Biochemist: The target is a sortase from Bacteroidales, possibly just one domain of it: MKIYHGSTEIIHTPTILETQRFLDFGKGFYTTTNYEQAQRWALIKQKRIGTNAEAIVNVYNFDEKMLESDIFRVKLYKYTDEAWLDFIVTNRRTIAPHDFDIVMGAVANDTLYQTLTLYETGILTKQETIVRLKAHILFDQLSFHTAEVLKHVKFEDSVNLVL

The starting binder is a nanobody: EVQLLESGGGLVQPGGSLRLSCAASGRTDNIDAMGWFRQAPGKGREFVATISLDNGKTYYGDSVKGRFTISRDNSKNTAYLQMNSLRAEDTAVYYCAAELGSYYVSRYESNMYYWGQGTQVTVSS

Predicted structure:
């Protein structure tokens, strides 16, 4: 399967970077199967750094059969349900890693970030939070959380988004 | 909320059989898999079996393959564990567990969202 990562750099060998921000699925290398989503991420990252930065979509191949194999610990969230919400909230509150190699599911955007904050502060119940989250169209991300699984994310190409 | 209710535990002789049941009730629409884990005294929780409620695909722990069979009745939101050729090492508390919203059936305790209270299985002469 083809997967994409929006960046300001060509990334031949993906790694798990230490970051200071909340990540919905924890520390990892985040990809999407939606090319337009990866373009948006690349442009957002370019804008953050400045007009001289590049906007690049990195293209990788990953064997989809690895998602069903016994080799890796995999969690693929179908919905923004109770399990997804608890996982997101735990990863936002703690540094302790979960034990999955691969996670897939919806990722909160800026608008939904406010809803998650209301839940975390006790203003919304879990059910009220889930109902509000289902009202939005979200894009799934496929995230890789160990060096071992990243050996299977094979660089194919990169696209420079010339403005 | 979801509640998982186990039944069918008990005392059985070596070589005997038991059938465990786990009925899910409440908001069950997002339950995609059900399974069984067990815990012997002084040991960690061990994977026994899981079944997809969507397509019926099954996974078994190595220690129970060929002796245990997991099955489902989606009309009752119930999973069954048929345990044959029971051995003393099968003595444990058996916990039903359910996985929410997943495309693939997991074998990992950490993927299970709901847990039953457990039912005791004792294999003794």
């Amino acid at each position: 399967m083809k997967i994409y990562h929006g960046s300001t750099e060509i990334i031949h060998t993906p790694t798990i970077l230490e970051t200071q921000r909340f990540l919905d699925f924890g520390k990892g290398f985040y990809t999407t199967t939606n090319y337009e989503q990866a373009q948006r991420w690349a442009l957002i990252k370019q804008k953050r750094i400045g007009t001289n930065a590049e906007a690049i979509v990195n293209v990788y191949n990953f064997d989809e059969k690895m998602l069903e194999s016994d080799i890796f610990r995999v969690k693929l969230y179908k919905y923004t349900d109770e399990a997804w919400l608890d996982f997101i909230v735990t990863n936002r509150r703690t540094i302790a890693p979960h034990d999955f190699d691969i996670v897939m599911g919806a990722v909160a955007n800026d608008t939904l970030y406010q809803t998650l904050t209301l839940y975390e502060t006790g203003i919304l119940t879990k059910q009220e939070t889930i109902v509000r989250l289902k009202a939005h169209i979200l894009f799934d991300q496929l995230s890789f959380h160990t060096a071992e699984v990243l050996k299977h994310v094979k660089f194919e190409d990169s696209v420079n988004l010339v403005l | 909320e979801v509640q998982l209710l186990e039944s069918g535990g008990g005392l059985v002789q070596p070589g005997g059989s038991l059938r465990l049941s786990c009925a899910a009730s409440g908001r069950t629409d997002n339950i995609d898999a059900m399974g069984w884990f067990r815990q012997a005294p002084g040991k960690g929780r061990e994977f026994v079996a899981t079944i997809s409620l969507d397509n019926g695909k099954t996974y078994y722990g190595d220690s129970v393959k060929g002796r245990f069979t997991i099955s489902r009745d989606n009309s009752k939101n119930t999973a069954y564990l048929q345990m044959n050729s029971l051995r003393a090492e099968d003595t444990a508390v058996y916990y039903c567990a359910a996985e929410l919203g997943s495309y693939y059936v997991s074998r990992y305790e950490s993927n299970m969202y709901y847990w039953g209270q457990g039912t005791q299985v004792t294999v003794s002469s």

Where does it sit?

Structural biologist: Across a target strand running from Arg73 to Leu76, and the loops and helices around it. The binder's CDR3 loop supplies most contacts, with help from CDR1 and CDR2. Numbering is sequential along each chain and follows no antibody scheme. These structures and binding effects, however plausible, are computed rather than measured.

Biochemist: Is Y108F a neutral change as far as binding goes?

Structural biologist: No, it's predicted to be beneficial, and this mutant becomes the current lead. Either ring at this CDR3 position rests against target Arg73. That suggests the ring does the work and the hydroxyl is dispensable, though the unchanged contact doesn't explain the gain.

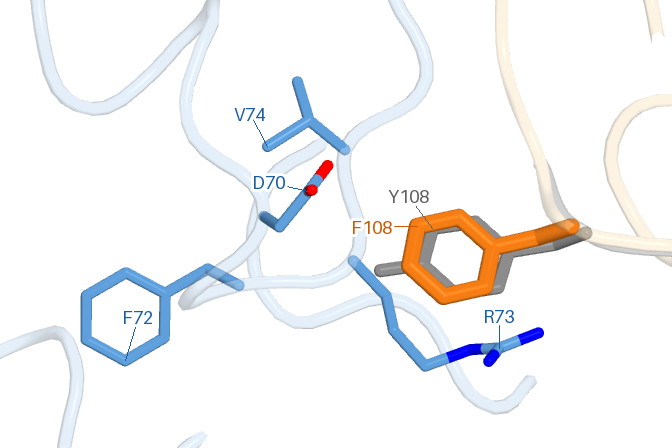
Y108F beside target Asp70, Phe72, Arg73 and Val74, with the old side chain gray, the new one orange and target residues blue. Each close-up shows one of several predicted models, with close polar atoms joined by dashes; only those that persist from model to model count as bonds in the text.

Biochemist: Does Y113H confer improved recognition of the target?

Structural biologist: No, predicted recognition worsens sharply, so tyrosine stays. In CDR3, Tyr113 lies against the target's helical residues Glu82, Ala83 and Asp86, and hydrogen-bonds to target Asp86 and Lys126. With histidine, the binder can't be placed reliably. The smaller ring probably cannot cover that surface and reach both polar partners.

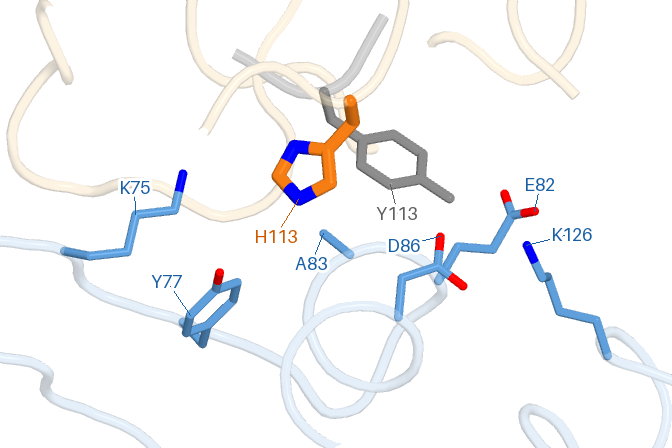
Y113H with target Glu82, Ala83, Asp86 and Lys126.

Biochemist: Would Y104I strengthen how the binder grips the target?

Structural biologist: Yes, it strengthens modelled binding and joins Y108F in the current lead. Isoleucine at this CDR3 position touches the same target residues as tyrosine: Leu67, Glu68 and Leu76. The gains lie elsewhere. Binder Tyr103 adds a backbone-to-backbone hydrogen bond with target Leu76 and contact with target Tyr77, while binder Asp54 forms a salt bridge with target Lys78. A more compact hydrophobic side chain may suit the two leucines and let the loop settle closer.

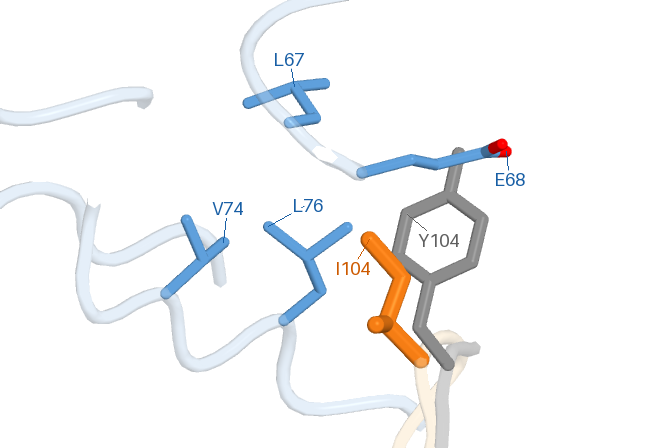
Y104I among target Leu67, Glu68, Val74 and Leu76.

Biochemist: Is F108K neutral for binding?

Structural biologist: No, it's predicted to be highly detrimental, and phenylalanine is retained. Binder Phe108 leans on target Arg73, whereas the lysine mutant has no dependable bound arrangement. Tyrosine and phenylalanine both offer arginine a flat aromatic face. Lysine removes that face and presumably brings a repelling positive charge.

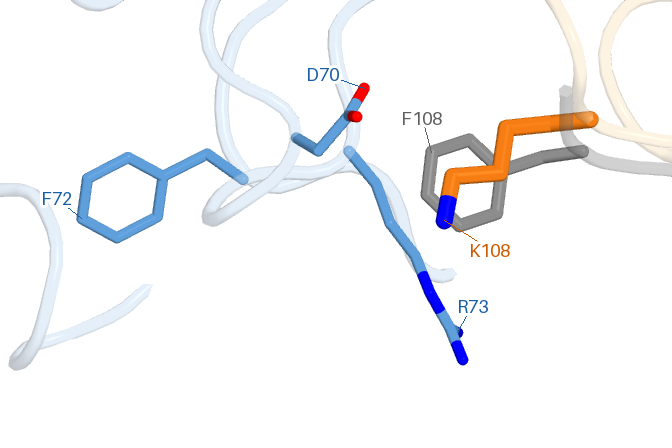
F108K near target Asp70, Phe72 and Arg73.

Biochemist: Does G101I improve recognition?

Structural biologist: No, computed recognition is far poorer, so glycine remains. Gly101 in CDR3 shares a backbone hydrogen bond with the backbone of target Lys78, and no convincing complex emerges with isoleucine. Such a bond needs the two chains close together. A branched side chain could obstruct that approach or disfavor a bend that glycine adopts easily.

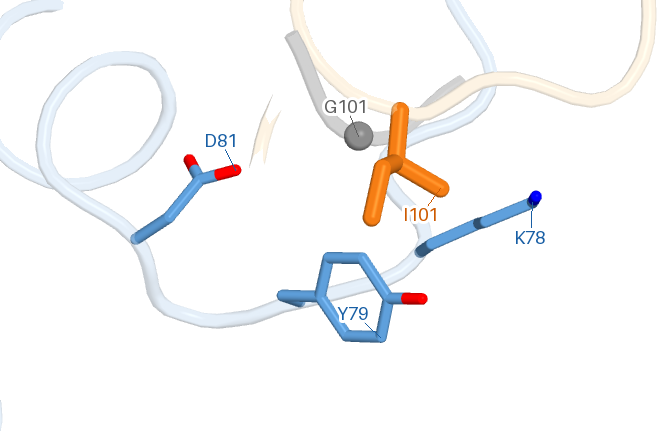
G101I laid onto the earlier design's pose, with target Lys78, Tyr79 and Asp81.

Biochemist: Would E99Q tighten the grip?

Structural biologist: No, it weakens the predicted grip and is dropped. Glu99 in CDR3 forms a salt bridge with target Lys75, while glutamine, similar in shape but uncharged, makes no lasting contact. Binder Ser110 picks up hydrogen bonds to target Arg73 and Lys75, and binder Asn111 also bonds to that lysine. However, binder Leu100, Tyr103 and Ser110 lose their hydrogen bonds to target Lys75, Leu76 and Asp99, respectively. The charge pair seems to hold the loop in position.

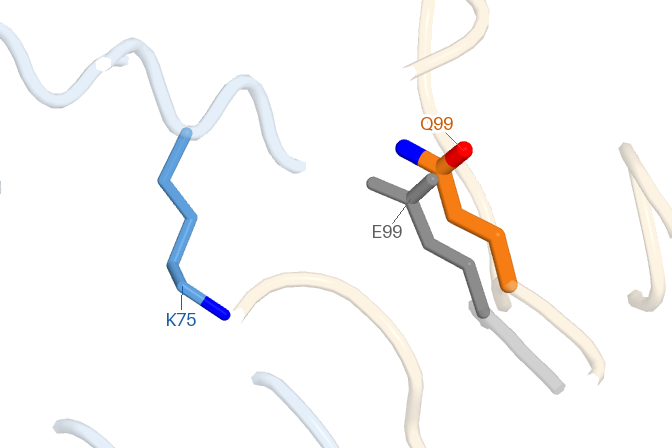
E99Q beside target Lys75.

Biochemist: Does Y114V leave binding unchanged?

Structural biologist: No, the predicted loss is large, and the current lead keeps tyrosine. Tyr114, at the end of CDR3, hydrogen-bonds to target Glu82. The valine mutant's placement is uncertain. Valine is short and has no side-chain donor for that bond, though losing the ring might also disturb the base of the loop.

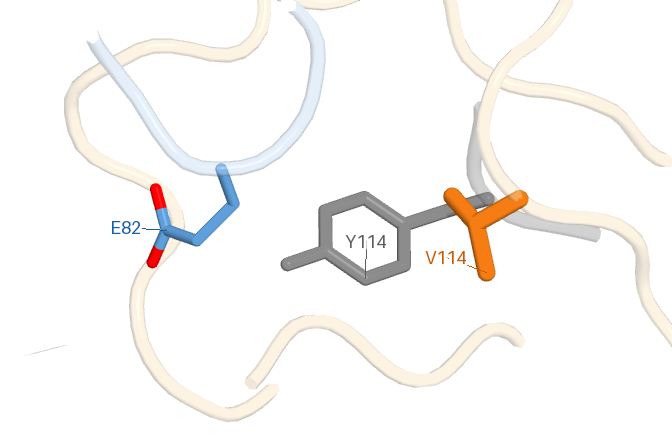
Y114V next to target Glu82.

Biochemist: Does I104P help the binder recognize the target?

Structural biologist: No, modelled recognition falls steeply, so isoleucine stays. Binder Ile104 sits against target Leu67, Glu68 and Leu76, but proline yields no trustworthy binding mode. Since both tyrosine and isoleucine fit here, I suspect the backbone: proline restricts its angles and removes an amide hydrogen, right beside binder Tyr103 and its bond to the target strand.

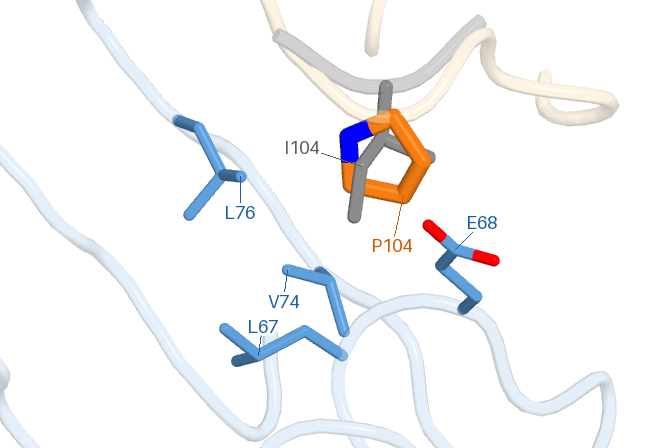
I104P with target Leu67, Glu68, Val74 and Leu76.

Biochemist: Would N111M give a firmer hold?

Structural biologist: No, the hold is expected to weaken, and the substitution isn't kept. Asn111 in CDR3 hydrogen-bonds to the backbone of target Val74 and touches target Phe100. Methionine gives up that bond and lies against target Lys75 and Phe100. Binder Lys57 gains a salt bridge with target Glu68, but binder Ser110 loses its bond to target Asp99. The longer side chain may nudge this stretch out of place.

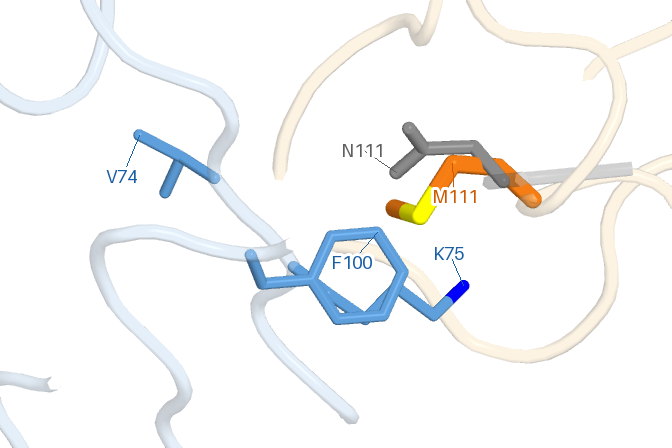
N111M beside target Val74, Lys75 and Phe100.

Biochemist: Is S110Y a neutral substitution?

Structural biologist: No, it's computed to be detrimental, so serine remains. Ser110 in CDR3 hydrogen-bonds to target Asp99 and contacts target Phe100. Tyrosine meets target Arg73 and Phe100 but forfeits the bond. Binder Phe108 loses contact with target Arg73, and the backbone bonds from binder Leu100 and Tyr103 to target Lys75 and Leu76 disappear. The added ring appears to make its contacts at the rest of the loop's expense.

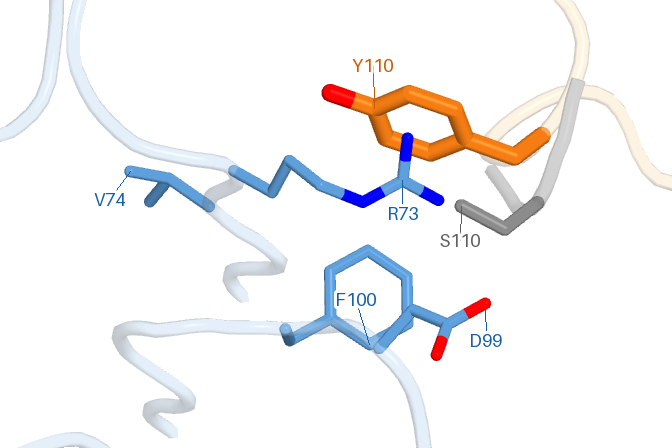
S110Y among target Arg73, Val74, Asp99 and Phe100.

Biochemist: Does G101Y confer better recognition?

Structural biologist: No, predicted recognition is much worse, and glycine is kept. Where binder Gly101 pairs with the backbone of target Lys78, tyrosine leaves the complex poorly defined. Branched and aromatic replacements fare alike, which suggests a need for glycine's small size or its flexibility.

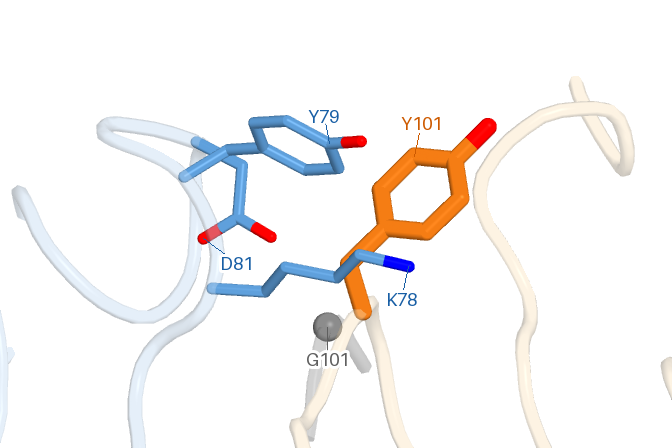
G101Y near target Lys78, Tyr79 and Asp81.

Biochemist: Would N111W strengthen the grip?

Structural biologist: No, it greatly weakens the modelled grip and is set aside. Binder Asn111 reaches target Val74 and Phe100, but the tryptophan mutant can't be positioned well enough to assign contacts. With methionine unfavorable and tryptophan more so, space here looks limited.

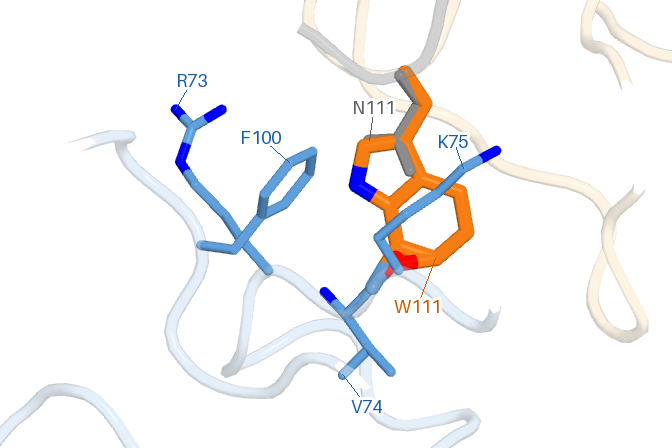
N111W with target Arg73, Val74, Lys75 and Phe100.

Biochemist: Is Y113H neutral now that the current lead includes Y104I?

Structural biologist: No, it's again predicted to be very harmful, and tyrosine stays. Binder Tyr113 still covers target Glu82, Ala83 and Asp86 and bonds to target Asp86 and Lys126, and histidine again gives no credible complex. The gain at binder position 104 apparently can't compensate for losing this anchor.

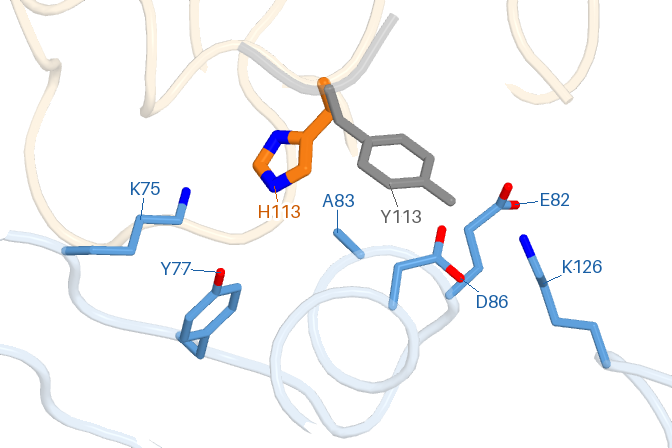
Y113H alongside target Lys75, Tyr77, Glu82, Ala83, Asp86 and Lys126.

Biochemist: Does S110G improve recognition of the target?

Structural biologist: No; predicted recognition is essentially unaffected, and the current lead stands. Glycine lacks serine's hydrogen bond to target Asp99 and only grazes target Phe100, but binder Phe108 now contacts both residues, perhaps offsetting the loss. The serine bond thus seems replaceable, which points to bulk as tyrosine's problem at this position.

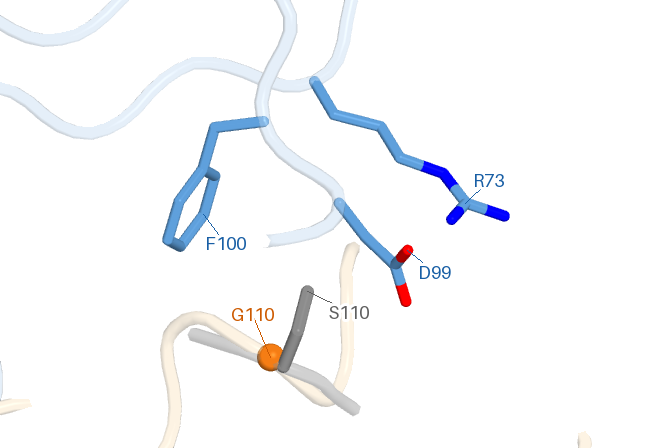
S110G beside target Arg73, Asp99 and Phe100.

Biochemist: Would Y103T make the binder hold on more tightly?

Structural biologist: No, the computed hold is far weaker, so tyrosine is retained. Tyr103 in CDR3 spreads over target Leu76, Tyr77 and Lys78 while its backbone bonds to that leucine. Threonine could in principle make the same backbone bond, yet the mutant has no reliable placement. The broad ring probably provides packing that a short, branched side chain cannot.

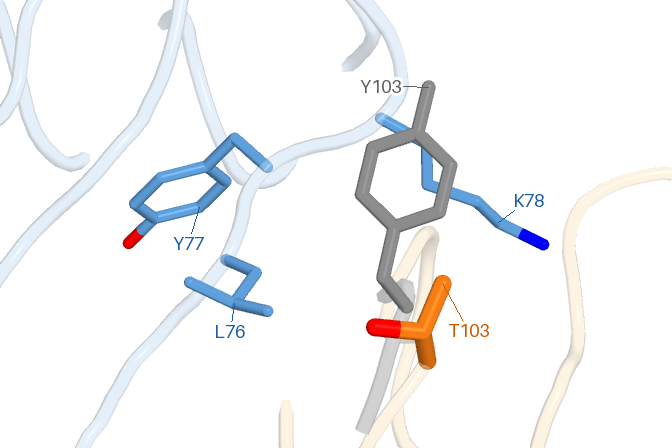
Y103T with target Leu76, Tyr77 and Lys78.

Biochemist: Is Y113K neutral as far as binding goes?

Structural biologist: No, it's severely detrimental in the prediction and isn't adopted. Lysine might seem suited to target Glu82 and Asp86, which binder Tyr113 contacts, but no well-defined complex results. It lacks the ring and could repel target Lys126. Together with histidine, this suggests the site needs tyrosine's combination of aromatic surface and a far-reaching hydroxyl.

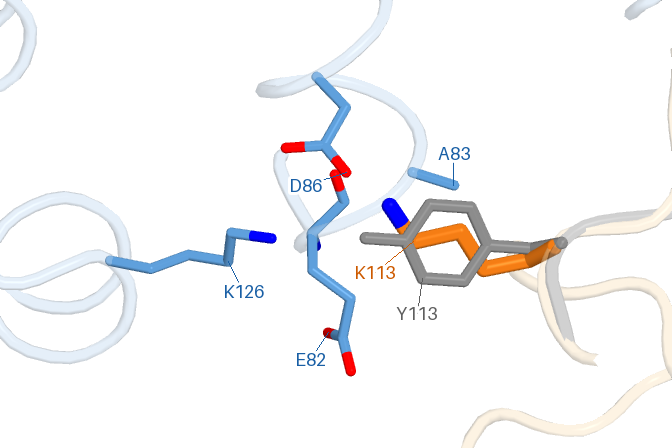
Y113K laid onto the earlier design's pose, with target Glu82, Ala83, Asp86 and Lys126.

Biochemist: Does N111A confer improved recognition?

Structural biologist: Yes, predicted recognition improves greatly, and this mutant becomes the current lead. Alanine surrenders asparagine's bond to the backbone of target Val74 and only brushes target Lys75 and Phe100. Meanwhile, binder Phe108 gains contact with target Phe100. A small residue may let those two rings meet, and a preference for small size also fits the methionine and tryptophan results.

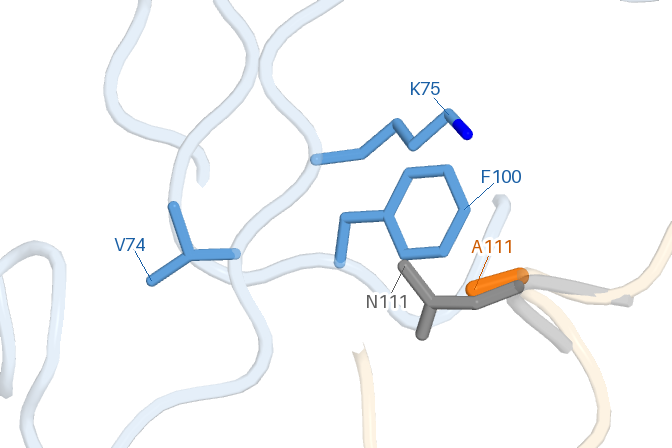
N111A near target Val74, Lys75 and Phe100.

Biochemist: Which design comes out best overall?

Structural biologist: Y104I/Y108F/N111A, which is predicted to bind far better than the starting nanobody, with moderate confidence in its interface. Its sequence is: EVQLLESGGGLVQPGGSLRLSCAASGRTDNIDAMGWFRQAPGKGREFVATISLDNGKTYYGDSVKGRFTISRDNSKNTAYLQMNSLRAEDTAVYYCAAELGSYIVSRFESAMYYWGQGTQVTVSS

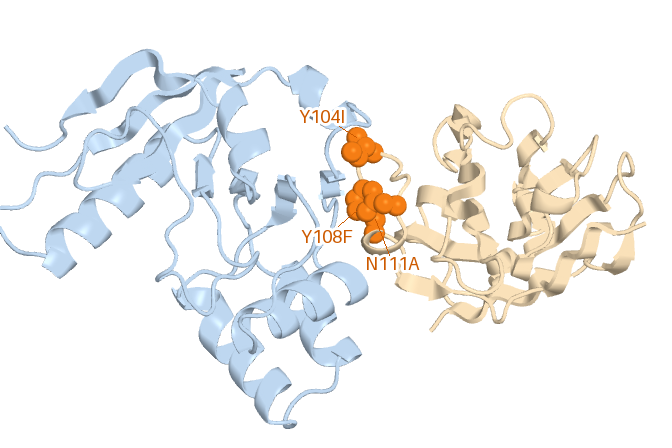
The whole final complex, with the target pale blue, the binder pale orange and the Y104I/Y108F/N111A side chains as orange spheres.

Biochemist: So what does this target want from a binder?

Structural biologist: The predictions favor a CDR3 lying close along target Lys75 to Lys78, held by backbone hydrogen bonds from binder Leu100, Gly101 and Tyr103. On the binder, they favor glycine at 101, a negative charge at 99 facing target Lys75, and tyrosines at 103, 113 and 114. The first tyrosine covers target Leu76 to Lys78, the second bonds to target Asp86 and Lys126, and the third reaches target Glu82.

Around those anchors, they prefer a compact hydrophobic residue at binder position 104 against target Leu76, phenylalanine at 108 against target Arg73 and Phe100, serine or glycine at 110, and alanine at 111. They argue against bulk at binder positions 101, 110 and 111, proline at 104, lysine at 108 or 113, neutralizing Glu99, and shrinking any of the three anchoring tyrosines.